A protein surface rich in glutamate and aspartate poses a chemical problem: its charged groups are well solvated, and a binder must compensate for the water it displaces. This site on an alginate lyase from Gammaproteobacteria spreads such groups across strands and loops, among a few aromatic and aliphatic side chains.

Target sequence: MKNGGIKNLTVLFVFASLHSNVSVCEEVSTLKADGPNEGLSAYELIKNFAGKRPIESPDLYPENHPEIQHIYEDTDDVVGHHFVFLLHRDIDRDRDKYKRFSDRQRNEIKAYSGSKRRLKGYEGEILTYRWKFKLEPDMSLSKNFSHFFQLKSVDDGVGTPIFTFSGRHYRGEKWFAFSHAAVKKTTILEKNRWNKVSGVWLEAEVTAVYANKGTLKVTLKRLEDQVILMEYQSDTIDMWRGTKASHFVRPKWGLYRSLKSKSMLESEEDTIRFADFEVIKP

Starting minibinder, 87 residues: MSEREREFQRDARAIYARLAPLVDLDFSDPANRRAIARALREAKEVLERYRGESRKARAMIKTIERMLRNGLNRGELKWILMILQKV

The predicted pose of the binder on its target:
């Protein structure tokens, strides 16, 4: 009784218990819309995903645009339930920044210091960010920045995002780009004409190793036929600005744009759609 | 200003006059919600004439469609009124 049965049962129980707990192979955090007027609100879903204060939208700031909700849920035939991020060009500002001198407007969700560690990339760590999004063909763009995704460092105050998905209007053409900045100098990694990537649901996948000699792999696929529309890879890209153990890189999604060339932003309203966010930390 | 632009301005003023009195209604009242929704559908029908040539018309149409689909909102109605005044 004490030899084979107890030893085998104890070993199996310990291995099964440890294997069950440890063999959940990667930490996957998910944010999925549950439908308009159903379940939880968009804001509650985002807070469940990223913590108590993950939302930088105009309606959360009394001196900004509190009259309406700027993140809602919607449904379509391709992705089903999803989120819609809204900006009103002439009213919406950047959080609680000075209302008369705001030179940009922001509607973003983020991971931040209050978020779970599984949403934050510390030095040497690898994270994969996966989501779906749809760009409007007629989205207003100017010669200044419009960001749809940022990898933003918590560091000694550099400010410039390490990596972005961005749009620009240059010389009568609209462009979508992957951009990188080791410190302050921004470099275009890849770009495509807006009309090649807009009007369809895309699946984005971004994998980063957070080191000064880091790794970055990015793909954009058209969801409906899985065609890769843009991609980039490097094993020698600087993805880290931290100097302390408490520093980290974190994602932001939404619509964040400059108003410096506001006359080029021809639409009074712009929207961007997002679905099925995943943050994967092995 | 072209005659087409004057036509749009006249239609925008008519839509404004139709929608402005509705802003102060009780949006929780089902009869008021039906009346506002009807007025928004009528406004959209007129604005559709200008969709191909006016970003203001397209923005207002999108906002109306959002309200009809996801629920009426006083703030969005006020925003439409503000855009109408800029036509």
């Amino acid at each position: 009784m004490k030899n084979g049965g107890i030893k085998n049962l104890t070993v199996l129980f310990v291995f099964a218990s440890l294997h069950s707990n440890v063999s959940v192979c990667e930490e996957v955090s998910t944010l999925k819309a549950d439908g308009p007027n159903e379940g939880l609100s968009a804001y509650e879903l985002i807070k469940n995903f990223a913590g108590k204060r993950p939302i930088e939208s105009p309606d959360l700031y009394p001196e900004n645009h509190p009259e309406i909700q700027h993140i809602y849920e919607d449904t379509d035939d391709v992705v089903g339930h999803h989120f819609v991020f809204l900006l009103h060009r002439d009213i919406d500002r950047d959080r609680d920044k000075y209302k008369r001198f705001s030179d940009r407007q922001r509607n973003e969700i983020k991971a931040y210091s209050g978020s779970k560690r599984r949403l934050k990339g510390y030095e040497g760590e690898i994270l994969t960010y996966r989501w779906k999004f749809k760009l409007e063909p007629d989205m207003s763009l100017s010669k200044n920045f419009s960001h749809f995704f940022q990898l933003k460092s918590v560091d000694d105050g550099v400010g410039t995002p390490i990596f972005t998905f961005s749009g620009r209007h240059y010389r009568g053409e609209k462009w979508f780009a992957f951009s990188h900045a080791a410190v302050k100098k921004t470099t275009i990694l890849e770009k495509n004409r807006w009309n090649k990537v807009s009007g369809v649901w895309l699946e984005a996948e971004v994998t980063a190793v957070y080191a000064n000699k880091g790794t970055l792999k990015v793909t954009l696929k058209r969801l409906e036929d899985q065609v890769i529309l843009m991609e980039y890879q490097s094993d020698t890209i600087d993805m880290w600005r931290g100097t302390k153990a408490s520093h980290f890189v974190r994602p932001k999604w939404g619509l964040y744009r400059s108003l410096k060339s506001k006359s080029m932003l021809e639409s009074e309203e712009d929207t961007i759609r997002f679905a099925d966010f995943e943050v994967i930390k092995p | 200003m072209s005659e087409r632009e004057r036509e749009f301005q006249r239609d925008a003023r008519a839509i404004y006059a139709r929608l402005a009195p509705l802003v102060d209604l009780d949006f929780s009242d089902p009869a008021n919600r039906r009346a506002i929704a009807r007025a928004l559908r009528e406004a959209k029908e007129v604005l559709e004439r200008y969709r191909g040539e006016s970003r203001k018309a397209r923005a207002m149409i999108k906002t109306i469609e959002r309200m009809l689909r996801n629920g009426l909102n006083r703030g969005e109605l006020k925003w439409i009124l503000m855009i109408l005044q800029k036509v």

The binder meets the site with helices 3 and 4. Target residues are marked as such below, and all others belong to the binder. All structures and binding effects are computed estimates that await experimental confirmation.

## Variant 1: N70F

If the binder is edited by N70F, it is predicted to bind more strongly. On helix 3, N70 touches target P36, whereas phenylalanine also reaches target Y72 and D74. The broad ring probably helps by burying more surface. N70F is carried forward.

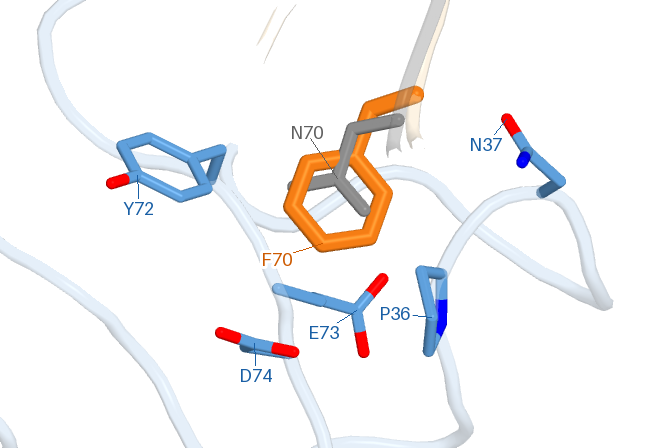
N70F beside target P36, Y72 and D74, with the old side chain gray, the new one orange and target residues blue. Here and below, any dashes link polar atoms that lie close in one sampled model; the description keeps to bonds found in a majority of the models.

## Variant 2: A59Y/I83Q

The modelled interaction between the target and the A59Y/I83Q variant suffers greatly. A59 on helix 3 and I83 on helix 4 both rest against target E268, but the variant finds no reliable binding position. Tyrosine may crowd the interface, or glutamine may weaken nonpolar packing. Neither edit is kept.

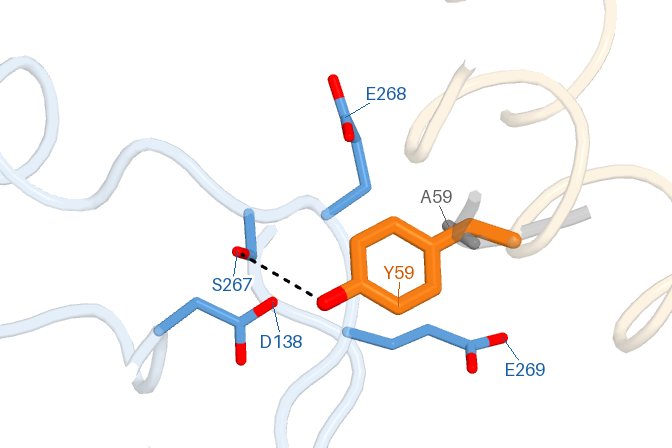
A59Y near target S267, E268 and E269.

## Variant 3: S2D/K56R/F70N/N73Q

For S2D/K56R/F70N/N73Q, predicted affinity declines from the best design so far. Loop position 2 still has no lasting contact, R56 preserves the salt bridge to target E268, and loop residue Q73 trades a hydrogen bond to target E67 for bonds to target Q69 and Y72. N70 bonds to the backbone of target E73 but gives up target P36 and D74. Losing the ring is a plausible cause, though it is not isolated. The set is discarded.

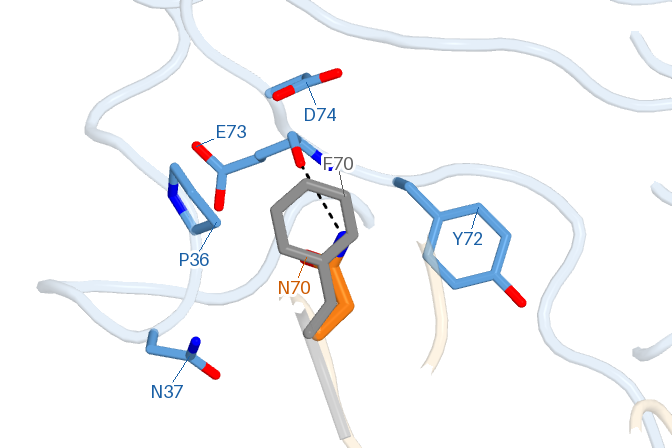
F70N among target P36, Y72, E73 and D74.

## Variant 4: W79Q/M82S

With W79Q/M82S, the binder is expected to bind far less strongly. On helix 4, W79 lies against target H88, I91, E268 and E269, and M82 also meets target I91. Smaller polar replacements presumably strip away this packing, and no dependable complex emerges. Both edits are dropped.

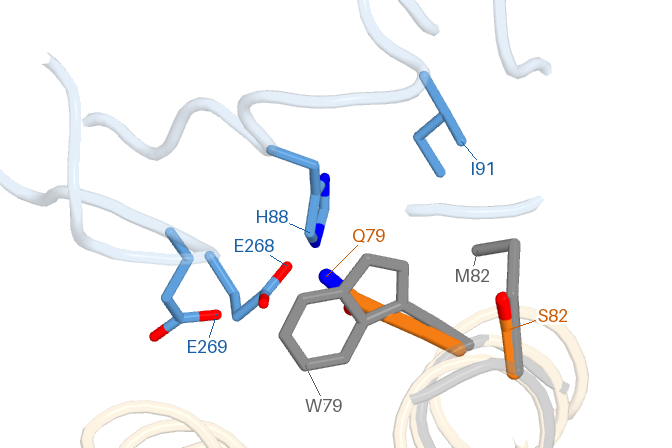
W79Q/M82S overlaid on the earlier pose, near target H88 and I91.

## Variant 5: K62R/E76W

The computed interaction benefits from K62R/E76W. On helix 3, K62 only grazes target E269, while arginine forms a salt bridge with it and a hydrogen bond to its backbone. On helix 4, E76 brushes target I68 and L86, while tryptophan settles against target I68 and Q69, removing a negative charge near an acidic surface. Either edit could explain the gain, which comes despite some lost contacts elsewhere. Both are carried forward.

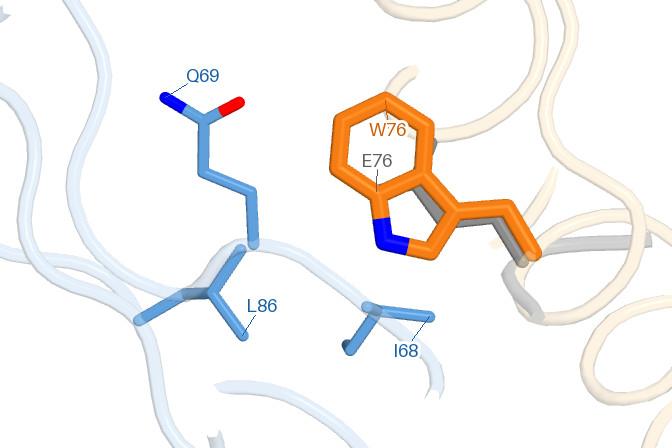
E76W beside target I68, Q69 and L86.

## Variant 6: R66E/F70Y

Predicted affinity for R66E/F70Y falls far below that of the best design so far. R66, on helix 3, hydrogen-bonds to target Y72 and pairs with target E269. Glutamate would likely repel that carboxylate, although the added hydroxyl at position 70 may also interfere. The variant cannot be placed reliably and is set aside.

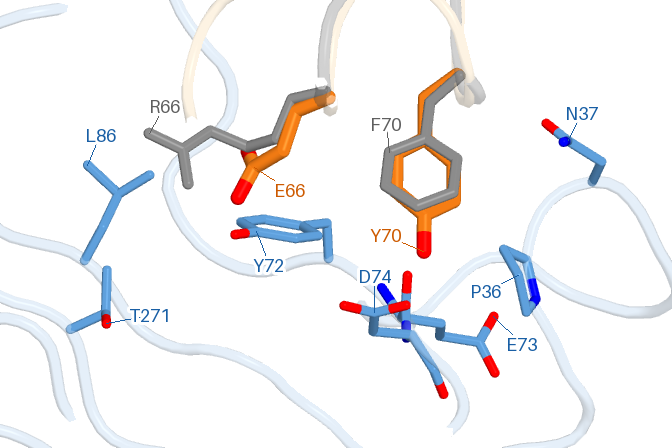
R66E/F70Y overlaid on the earlier pose, near target P36, Y72 and D74.

## Variant 7: R66V/F70R/W79M/K86Y

If edited by R66V/F70R/W79M/K86Y, the binder is predicted to bind much more weakly. The edits remove the rings of F70 and W79, along with the charges pairing R66 with target E269 and K86 with target D90. No clear binding geometry remains to separate these losses, and nothing is kept.

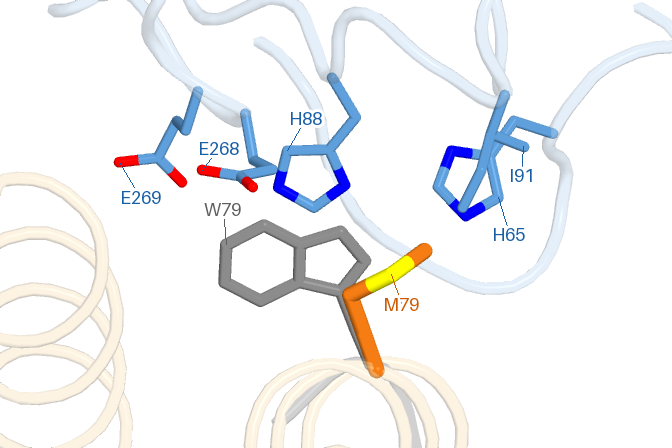
W79M overlaid on the earlier pose, near target H88, E268 and E269.

## Variant 8: A59Y/R66F/R69T/M82W

The modelled interaction suffers severely with A59Y/R66F/R69T/M82W. Helix 3 loses the arginines that pair with target E269 and D74, while positions 59 and 82 gain bulk. Lost charge or crowding could explain why the variant has no settled position. It is discarded.

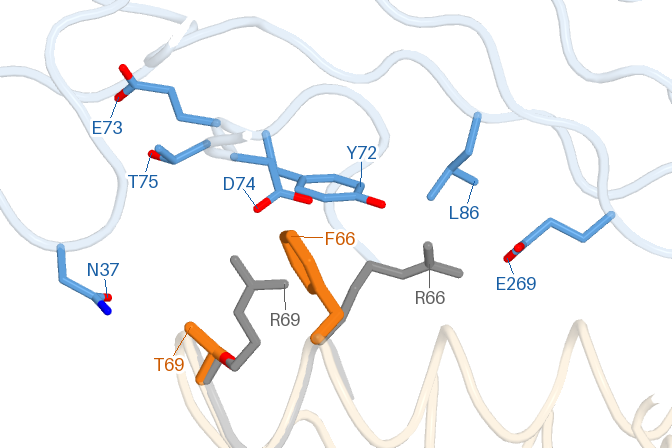
R66F/R69T overlaid on the earlier pose, near target Y72, D74 and E269.

## Variant 9: W79R

W79R brings a large decline in computed affinity. Tryptophan hydrogen-bonds to target H88 and lies against target E268 and E269. Arginine might seem suited to those glutamates, yet it yields no trustworthy complex, suggesting that charge cannot replace the ring. W79 stays.

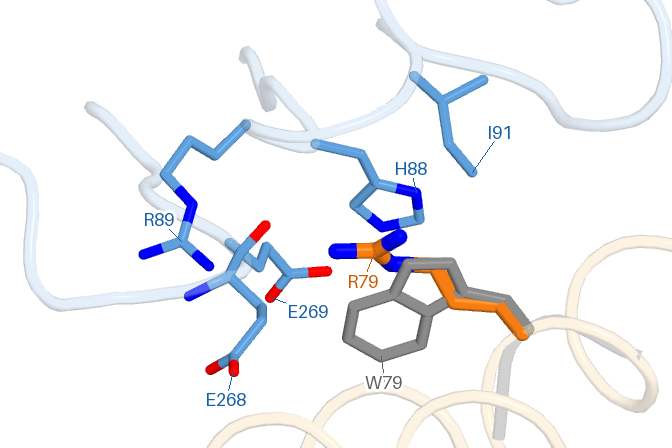
W79R overlaid on the earlier pose, near target H88, E268 and E269.

## Variant 10: R66N/W79K

With R66N/W79K, the binder is expected to bind far less strongly. Asparagine cannot form the salt bridge to target E269, and lysine offers no flat face to target H88. Both losses may contribute, but the variant's placement is uncertain. Neither edit is retained.

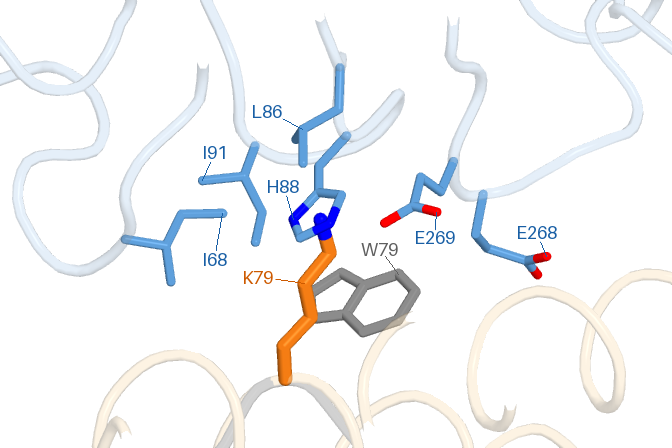
W79K overlaid on the earlier pose, near target H88, I91 and E269.

## Variant 11: A59R/R62Y/G75S/I83L

The predicted interaction suffers greatly with A59R/R62Y/G75S/I83L. R62Y removes a charge paired with target E269, I83L reshapes a side chain touching target E268, and the other edits enlarge small residues close to the target. Without a credible bound structure, the cause stays unresolved. The set is dropped.

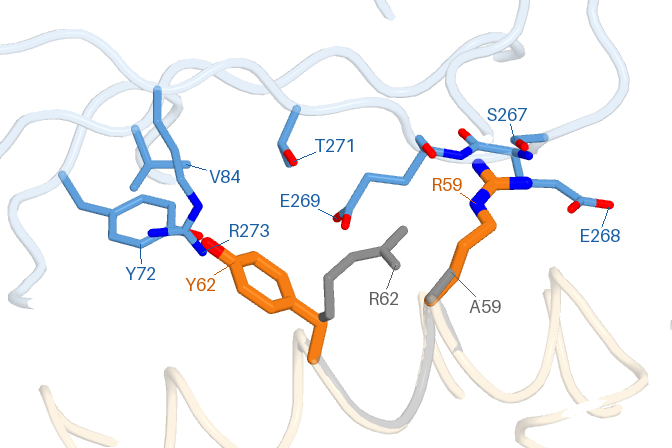
A59R/R62Y overlaid on the earlier pose, near target E268, E269 and T271.

## Variant 12: W79N

For W79N, computed affinity drops steeply. Asparagine can form hydrogen bonds, but it is probably too short and polar to replace tryptophan against target H88. No well-defined complex results, and the edit is discarded.

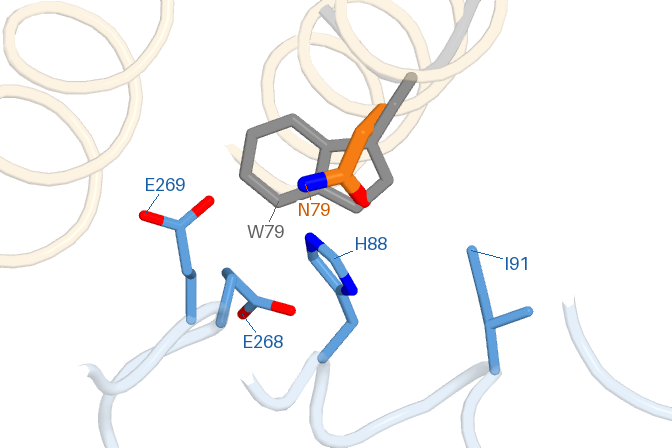
W79N near target H88, I91, E268 and E269.

## Variant 13: W79H

If edited by W79H, the binder is predicted to bind much less strongly. Histidine still touches target H88 but loses the hydrogen bond to it and the contacts with target E268 and E269. Its small, polar ring apparently covers too little surface. The edit is not kept.

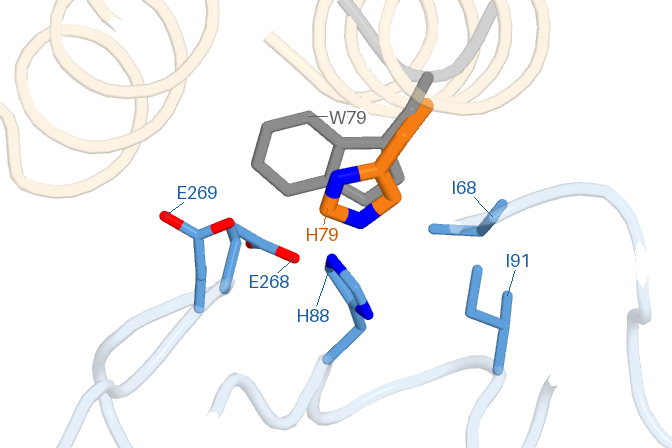
W79H near target I68, H88 and I91.

## Variant 14: W79Y

The modelled interaction benefits from W79Y. Tyrosine stays against target H88 and exchanges target E268 and E269 for target I68 and I91, nonpolar neighbours that plausibly suit an aromatic ring better. Meanwhile, R55 shifts its salt bridge from target E266 to target E268, and K86 loses its bridge to target D90. W79Y is carried forward.

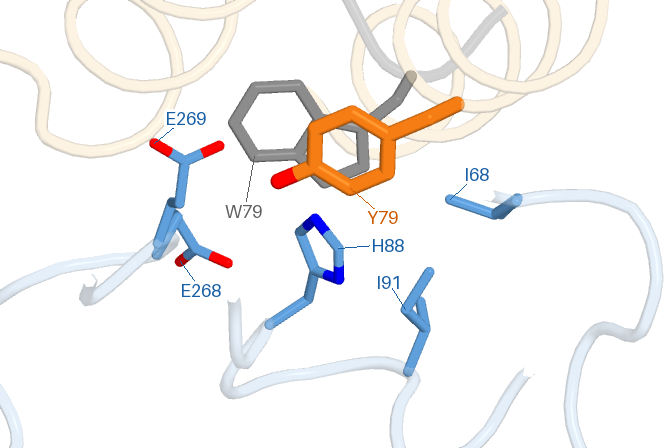
W79Y near target I68, H88 and I91.

## Variant 15: R55K

With R55K, predicted affinity declines from the best design so far. On helix 3, R55 lies along target E266, S267 and E268, forming a salt bridge with the last. Lysine contacts only target E266, and this narrower footprint may outweigh any relief of repulsion from target R89. R55 stays.

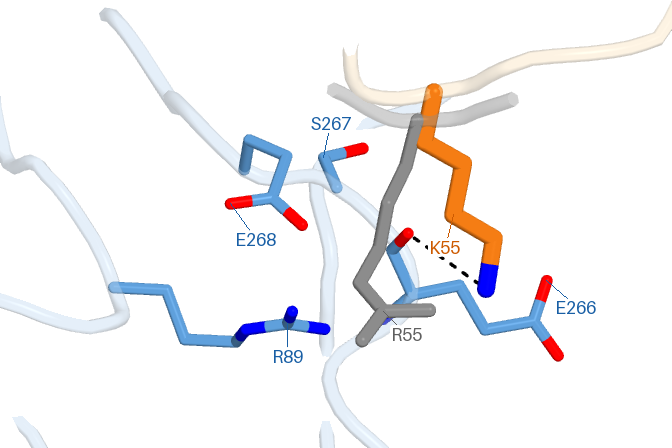
R55K beside target R89, E266, S267 and E268.

## Variant 16: R55K/K56Q/L72P/K78Y

If edited by R55K/K56Q/L72P/K78Y, the binder is expected to bind more strongly. Here K55 spans target E266, S267 and E268 and touches the like-charged target R89. Q56 gives up the salt bridge to target E268, loop position 72 still makes no steady contact, and Y78 on helix 4 meets target E67 as lysine did.

These contacts do not readily explain the gain. Since R55K alone is unfavorable, its companions presumably compensate, perhaps through proline stiffening the loop or tyrosine covering more surface. All four edits are carried forward.

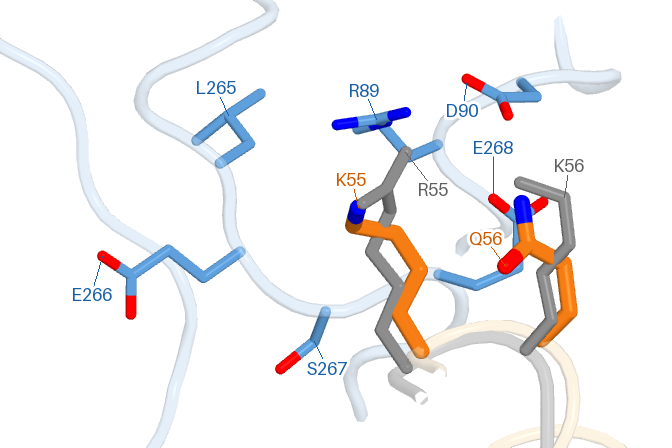
R55K/K56Q beside target R89, E266, S267 and E268.

## Variant 17: N73L

The computed interaction suffers greatly with N73L. In the loop between helices 3 and 4, N73 hydrogen-bonds to target Q69, which leucine can only lean against. K55 also loses contacts, and R62 loses a salt bridge to target E136, suggesting that the loop helps seat the whole binder. N73 stays.

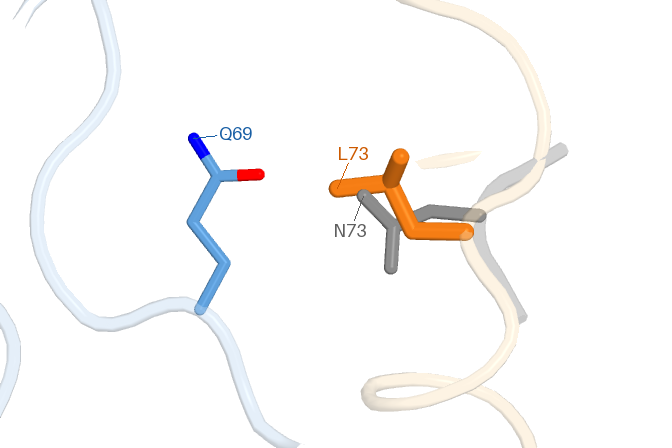
N73L beside target Q69.

## What this target wants from a binder

The best design overall is variant 16, which carries R55K/K56Q/K62R/N70F/L72P/E76W/K78Y/W79Y. It is predicted to bind far better than the starting design, with a confidently modelled interface.

Final sequence: MSEREREFQRDARAIYARLAPLVDLDFSDPANRRAIARALREAKEVLERYRGESKQARAMIRTIERMLRFGPNRGWLYYILMILQKV

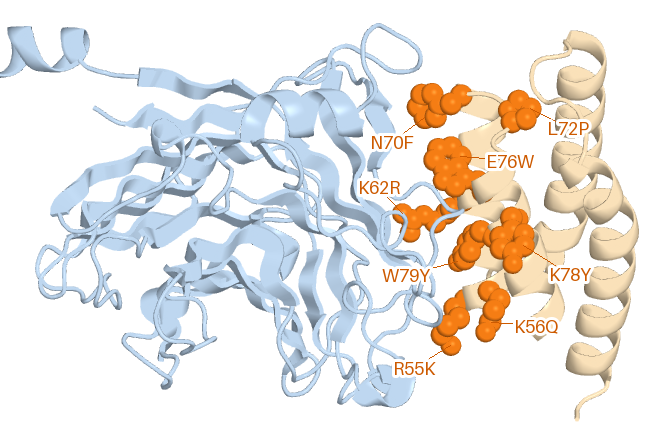
The final complex, with the target pale blue, the binder pale orange and side chains that differ from the start as orange spheres.

The predictions favor arginines along helix 3 facing the target's carboxylates: R62 with target E136 and E269, R66 with target E269, and R69 with target D74. They also favor broad side chains over the less polar patches: F70 on target P36 and Y72, W76 on target Q69 and Y72, and Y79 on target I68, H88 and I91, with M82 alongside. Between the helices, they favor a hydrogen-bonding asparagine at position 73. Single edits support the choices at 70, 73 and 79, while the others rest on contacts and combined edits.

The predictions argue against arginine, asparagine or histidine at 79, leucine at 73, and lysine at 55 as a lone edit. Less directly, they discourage enlarging A59 or replacing R66, since every variant that does either fares far worse, though always with other edits present.